# Mutational analysis of a minibinder against FliE

The target is the flagellar hook-basal body complex protein FliE from Oscillospiraceae.

Target sequence: MLWPSQLTSGVSGEKSSSEQPTMFSDIFNSLIDNVQETDAVKTEKQYLLATGQLDNPAEWSIAAYKYQVATSLLVQVRDRALDAYSELSRMSI

Starting binder sequence: SKEEKEFYRRELRTFFPRERKQLKDLIEFEEMAGDEEGAASNKQALENLDRKAKSFEEQVKRDEAAQ

The two are predicted to dock like this:
């Protein structure tokens, strides 16, 4: 079972055998939840801003940035998993 | 190894439907809230996701036929 080494091969090549990683699905579910949460906050603040009900406009900018970061991280993790599968599939011959 | 490949295949088959559902929910919510630019951006992301999912499933079919 090469779970930790495969997950880290695309980042730095470092092995993390002392840190027990949770299942990959738990990580992905957390990323999914974070995107949904940040989008909800961003959209609410956008509405408050558009209707003149947001006392501090920077709150919208911060919410939008958090949404962008959450989305980017989810996409990066998914793409790394796709890369790993493709590499393993080439080795199966 | 076979175990590693089957693990990623299973995880990716879980990822694609959930990410797809999330994008559809985001688009619907953004359209209802009047965020047309956000909805358009996520519609493009959904098309990109579907393209990647199709390529992944074609790869899986090749791997299963080779077993």
């Amino acid at each position: 079972m090469l779970w930790p080494s495969q997950l880290t091969s695309g980042v730095s090549g470092e092995k993390s055998s002392s840190e027990q990683p949770t299942m990959f699905s738990d990580i992905f579910n957390s990323l999914i939840d974070n995107v949904q949460e940040t989008d909800a906050v961003k959209t609410e603040k956008q509405y408050l801003l558009a209707t003149g009900q947001l006392d501090n406009p920077a709150e919208w900018s911060i919410a939008a940035y958090k949404y962008q970061v959450a989305t980017s991280l989810l996409v990066q993790v998914r793409d790394r998993a796709l890369d790993a599968y493709s590499e393993l599939s080439r080795m199966s011959i | 190894s076979k175990e590693e490949k089957e693990f990623y295949r299973r995880e990716l088959r879980t990822f694609f439907p959930r990410e797809r559902k999330q994008l559809k929910d985001l688009i619907e919510f953004e359209e209802m809230a009047g965020d047309e630019e956000g909805a358009a951006s996520n519609k493009q992301a959904l098309e990109n996701l579907d393209r990647k999912a199709k390529s992944f499933e074609e790869q899986v079919k090749r791997d299963e036929a080779a077993q």

All structures and outcomes here come from computational predictions, and none reflects a measured affinity.

Step 1. Glu4Gln + Glu30Pro alters the binder's first helix, where Glu4 lies against target Leu88 and Glu30 forms a salt bridge with target Lys42, close to the like-charged Asp39. The variant is predicted to bind worse, so the starting design remains the parent sequence. Gln4 still meets Leu88, but Pro30 has no stable partner and the binder shifts. Proline may distort the helix as well as remove the salt bridge, although neither mutation is tested alone.

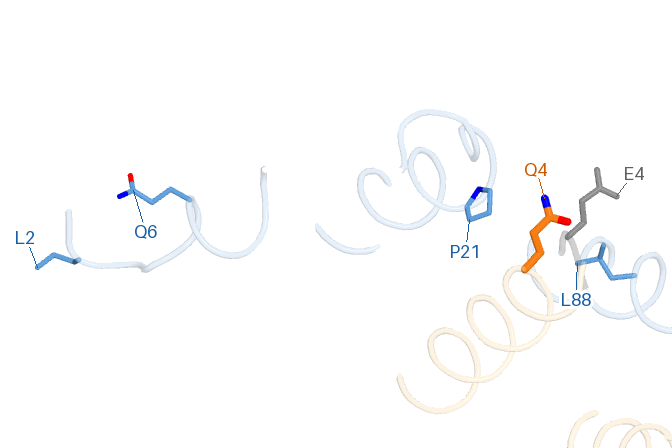
Glu4Gln, with the old side chain in gray, the new one in orange, and target Leu2, Gln6, Pro21 and Leu88 in blue. Only one of the repeated predictions is pictured each time, with dashes for its possible hydrogen bonds; the text goes by what most predictions agree on, which may be fewer bonds.

Step 2. Glu4Asp shortens the side chain beside target Leu88 while keeping its charge. Predicted binding is essentially unchanged, and the mutation is not adopted. Asp4 only grazes Leu88, which suggests that this contact contributes little.

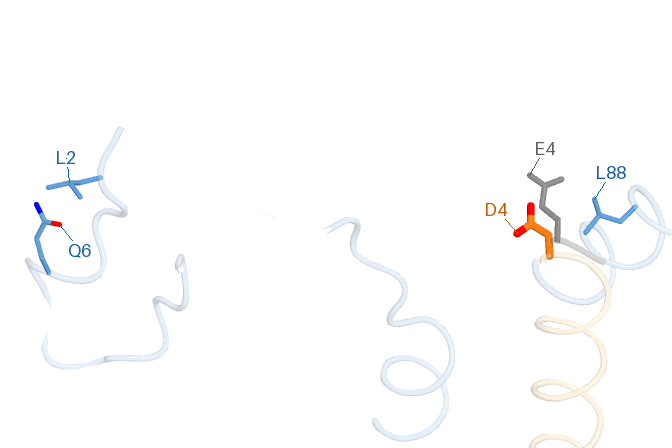
Glu4Asp with target Leu2, Gln6 and Leu88.

Step 3. Glu19Phe replaces a first-helix glutamate that rests against target Leu74 and Arg78 and forms a salt bridge with the latter. This design is predicted to bind far worse and is discarded. It cannot be placed reliably on the target, so its contacts are unknown. The lost charge pair and the bulky ring are both plausible causes.

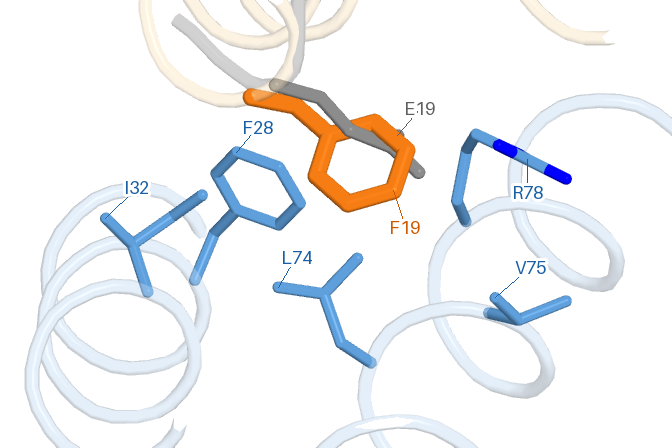
Glu19Phe superimposed on the parent pose, with target Phe28, Ile32, Leu74, Val75 and Arg78.

Step 4. Gln22Met changes a first-helix residue that touches target Ile32, Val35 and Gln36 and hydrogen-bonds to the Ile32 backbone. The variant is predicted to bind better and becomes the parent sequence. Met22 gives up the hydrogen bond but keeps those neighbors and reaches target Leu74, while binder Phe7 gains contact with target Pro21. A flexible, nonpolar side chain probably suits this largely aliphatic patch better than an amide.

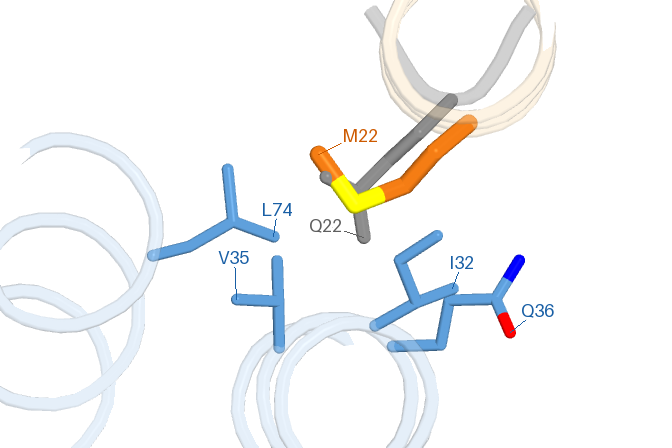
Gln22Met with target Ile32, Val35, Gln36 and Leu74.

Step 5. Met22Glu puts an acid where methionine meets target Ile32, Val35, Gln36 and Leu74. Predicted binding is far worse, and Met22 stays. Glu22 retains only Val35, consistent with the cost of stripping water from a carboxylate among nonpolar side chains.

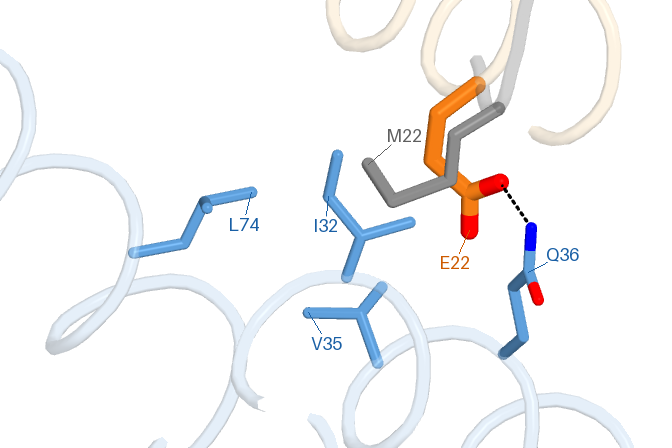
Met22Glu with target Ile32, Val35, Gln36 and Leu74.

Step 6. In the second helix, Phe56Tyr adds a hydroxyl to the ring that sits against target Leu82 and Tyr85. The result is predicted to bind far worse, so Phe56 is kept. No dependable model of the complex emerges to explain this. The hydroxyl may lack room or a hydrogen-bonding partner.

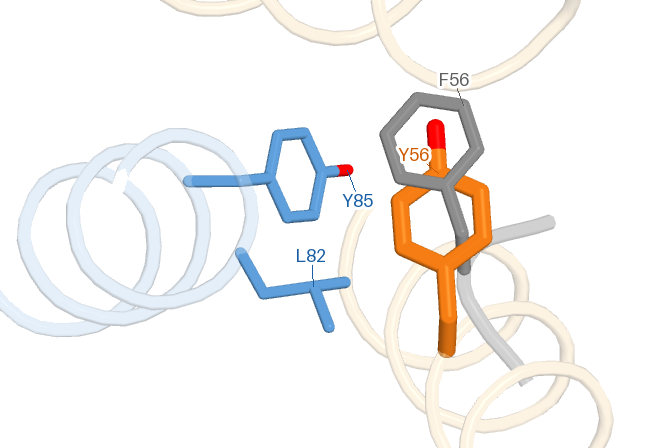
Phe56Tyr with target Leu82 and Tyr85.

Step 7. Val60Ile, one turn farther along, enlarges another residue touching target Tyr85. Although it adds just one carbon, the variant is predicted to bind far worse and is dropped. Its position on the target is uncertain, so crowding around Tyr85 is only a tentative explanation.

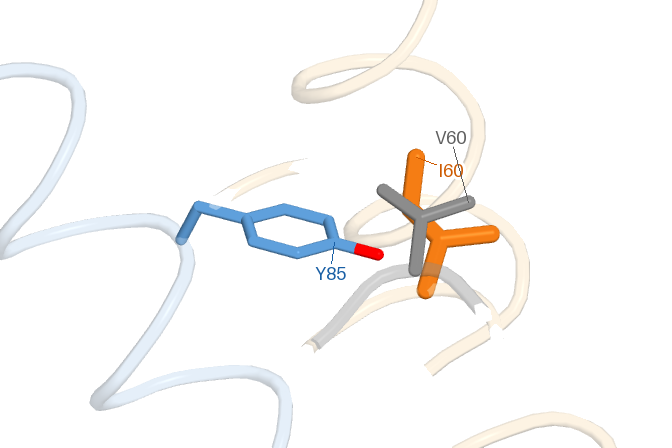
Val60Ile superimposed on the parent pose, with target Tyr85.

Step 8. Glu4Lys + Phe16Leu reverses a charge that now only brushes target Leu88 and replaces a first-helix ring lying against target Leu82. The pair is predicted to bind better, and both mutations enter the parent sequence. Lys4 remains peripheral, while Leu16 settles against target Arg78. Binder Lys52 gains packing with target Asp79, and binder Leu12 loses target Tyr85. Leucine may fit well along the aliphatic stem of Arg78, but the benefit cannot be assigned to either mutation alone.

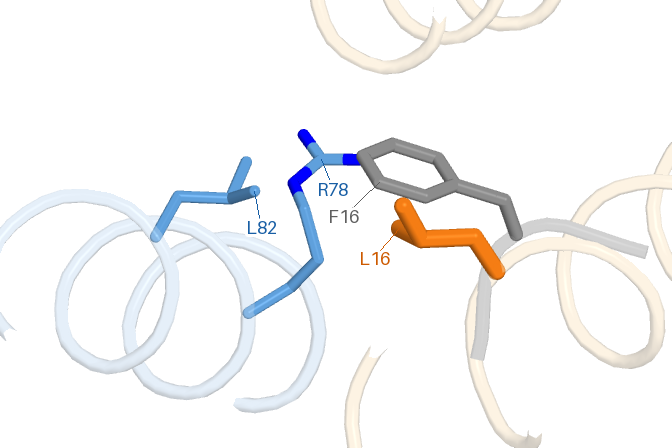
Phe16Leu with target Arg78 and Leu82.

Step 9. Asp63Glu lengthens an acid near the end of the second helix that hydrogen-bonds to target Tyr85. The variant is predicted to bind about as well as the parent sequence, which is retained. Glu63 bonds to both target Tyr85 and Ser89, and binder Glu30 gains a salt bridge with target Lys42. Such polar contacts may add little because water competes for them.

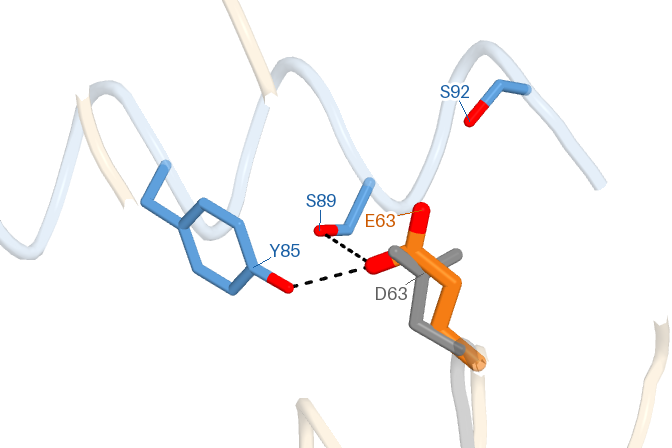
Asp63Glu with target Tyr85, Ser89 and Ser92.

Step 10. Met22Trp + Phe29Arg replaces the methionine among target Ile32, Val35, Gln36 and Leu74, along with a first-helix ring touching target Thr43. This combination is predicted to bind worse and is set aside. Trp22 keeps only Val35 of its former neighbors and reaches target Tyr67 and Thr71. Arg29 forms a salt bridge with target Asp39, while binder Leu26 loses both Gln36 and Asp39. The indole may be too large for the methionine's site, though Arg29 could also contribute.

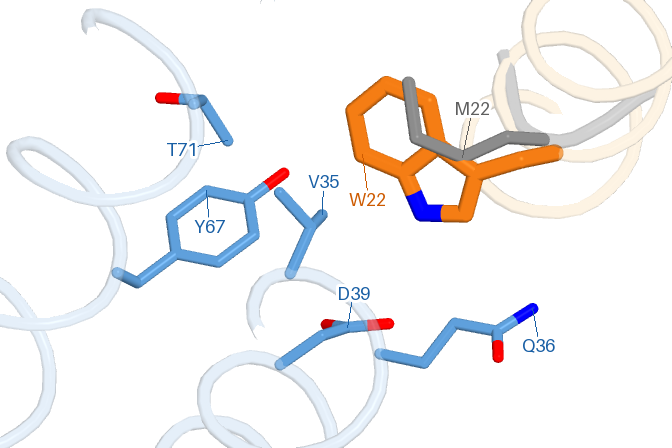
Met22Trp with target Val35, Gln36, Asp39, Tyr67 and Thr71, the parent binder overlaid on the new pose.

Step 11. Tyr8Gly + Leu12Arg changes adjacent turns of the first helix. Tyr8 touches target Phe24, Ala81, Ala84, Tyr85 and Leu88, and Leu12 touches target Ala81 and Leu82. The variant is predicted to bind far worse, and neither mutation is kept. Neither new residue holds a stable contact, and the binder sits differently on the target. Removing a broad ring and adding a charge probably dismantles a hydrophobic cluster, although their separate effects are unknown.

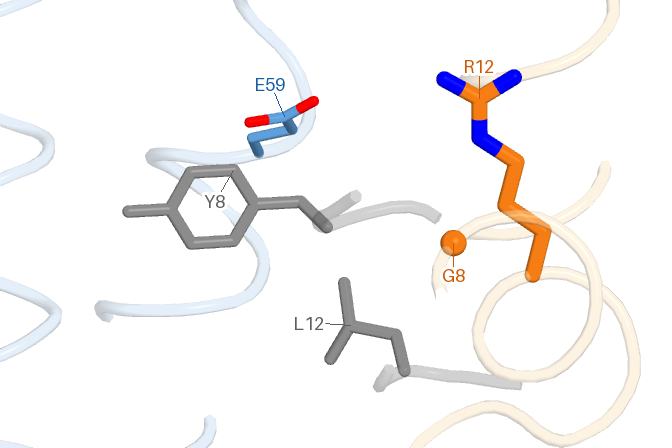
Tyr8Gly + Leu12Arg with target Glu59, the parent binder overlaid on the new pose.

Step 12. Met22Arg + Phe29Val again changes the methionine contacting target Ile32, Val35, Gln36 and Leu74 and the ring on target Thr43. Binding is predicted to be far worse, leaving the parent sequence in place. Arg22 keeps only Val35 and Gln36, Val29 makes no lasting contact, and binder Glu19 loses its salt bridge with target Arg78. Charge again seems ill suited to position 22, but the smaller residue at 29 may share responsibility.

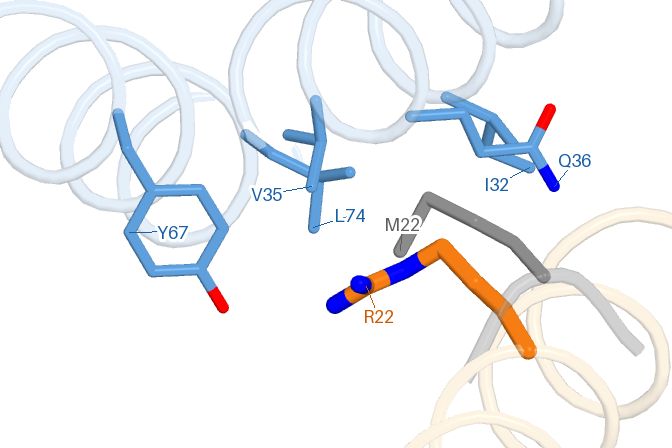
Met22Arg with target Ile32, Val35, Gln36, Tyr67 and Leu74.

Step 13. Phe15Ile removes a first-helix ring that now contacts target Phe28, Ile32, Leu74 and Arg78. Predicted to bind better, this variant becomes the parent sequence. Ile15 lies against target Phe24 and Phe28. Binder Phe7, Leu12 and Glu19 gain target Gln20, Tyr85 and Phe28, respectively, while binder Tyr8 and Lys52 lose some packing. The smaller hydrophobic residue may let the surrounding helix seat more favorably.

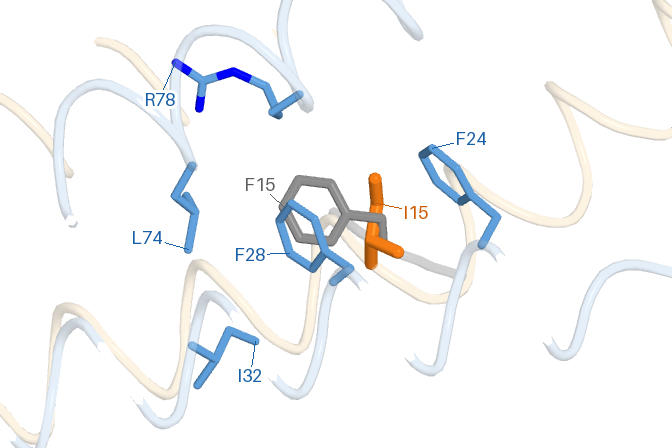
Phe15Ile with target Phe24, Phe28, Ile32, Leu74 and Arg78.

Step 14. Glu3His + Leu26Ile alters the first helix at Glu3, which has no persistent target contact, and Leu26, which touches target Gln36 and Asp39. There is no appreciable change in predicted binding, and the parent sequence stands. His3 likewise finds no partner, and Ile26 keeps only Asp39. Both positions appear to tolerate these replacements, at least together.

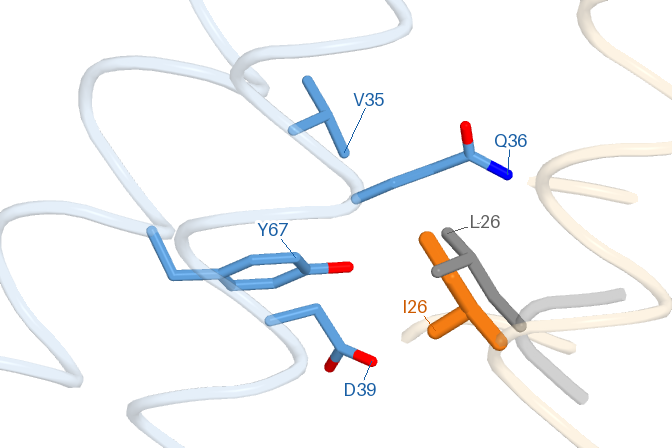
Leu26Ile with target Val35, Gln36, Asp39 and Tyr67.

Step 15. Leu12Gln introduces an amide where leucine contacts target Ala81, Leu82 and Tyr85. The design is predicted to bind far worse, so Leu12 remains. Gln12 keeps Leu82 and meets target Arg78 but loses Ala81 and Tyr85. This single mutation supports the inference that position 12 needs a nonpolar side chain.

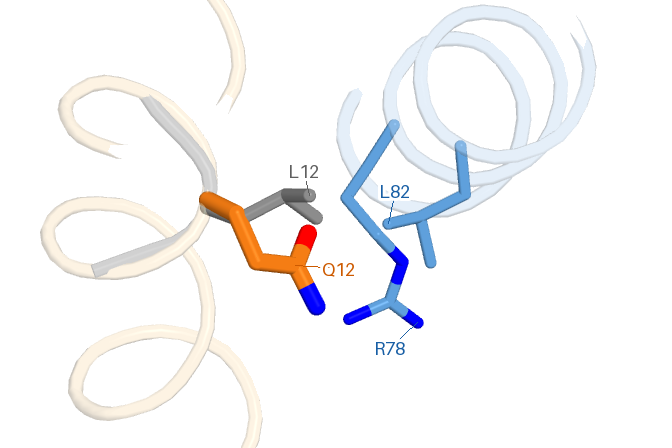
Leu12Gln with target Arg78 and Leu82, the parent binder overlaid on the new pose.

Step 16. Glu11Met replaces a first-helix acid lying against target Pro21 and Phe24. The variant is predicted to bind worse and is not carried forward. Met11 touches target Phe24 and Phe28, but binder Phe7 loses target Gln20 and Pro21, and binder Ile15 loses Phe24. Methionine may gain its place among the target's rings at its neighbors' expense.

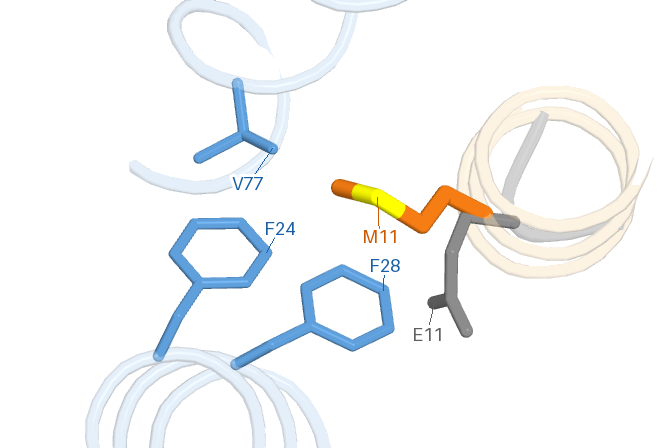
Glu11Met with target Phe24, Phe28 and Val77, the parent binder overlaid on the new pose.

Step 17. Glu19Met removes the acid that pairs with target Arg78 and also touches target Phe28 and Leu74. Predicted binding is far worse, and Glu19 is retained. The binder shifts, leaving Met19 with only a glancing contact to target Leu73. Since both a flexible and an aromatic nonpolar replacement fare poorly, the salt bridge is probably what matters here.

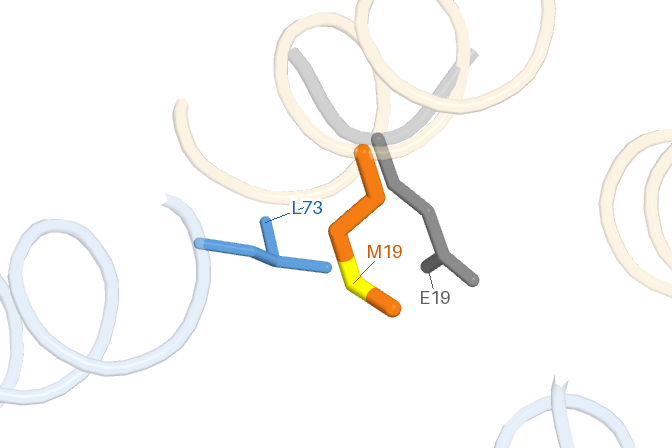
Glu19Met with target Leu73, the parent binder overlaid on the new pose.

The best design overall carries Glu4Lys + Phe15Ile + Phe16Leu + Gln22Met. It is predicted to bind far better than the starting design, and its interface is modelled with confidence.

Final binder sequence: SKEKKEFYRRELRTILPRERKMLKDLIEFEEMAGDEEGAASNKQALENLDRKAKSFEEQVKRDEAAQ

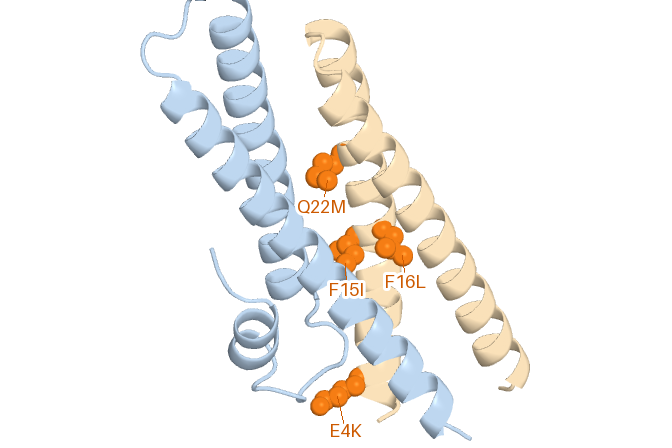
The whole final complex, with the target in pale blue, the binder in pale orange and the side chains that differ from the start as orange spheres.

Against FliE, the predictions favor a first helix with closely fitted hydrophobic side chains and a well-placed acid. Binder Tyr8 and Leu12 cover the target surface around Ala81 and Tyr85, and Ile15 suits target Phe24 and Phe28. Binder Glu19 pairs with target Arg78, which also contacts binder Leu16, a residue tested only alongside Lys4. Flexible, nonpolar Met22 reaches across target Ile32, Val35 and Leu74. On the binder's second helix, Phe56 and Val60 are best left as they are beside target Tyr85, whereas positions 4 and 63 accept conservative changes.

The predictions disfavor polar residues at binder position 12, nonpolar replacements for Glu19, charge and possibly bulk at 22, methionine at 11, and even small additions at 56 or 60. Proline at position 30 is probably also best avoided.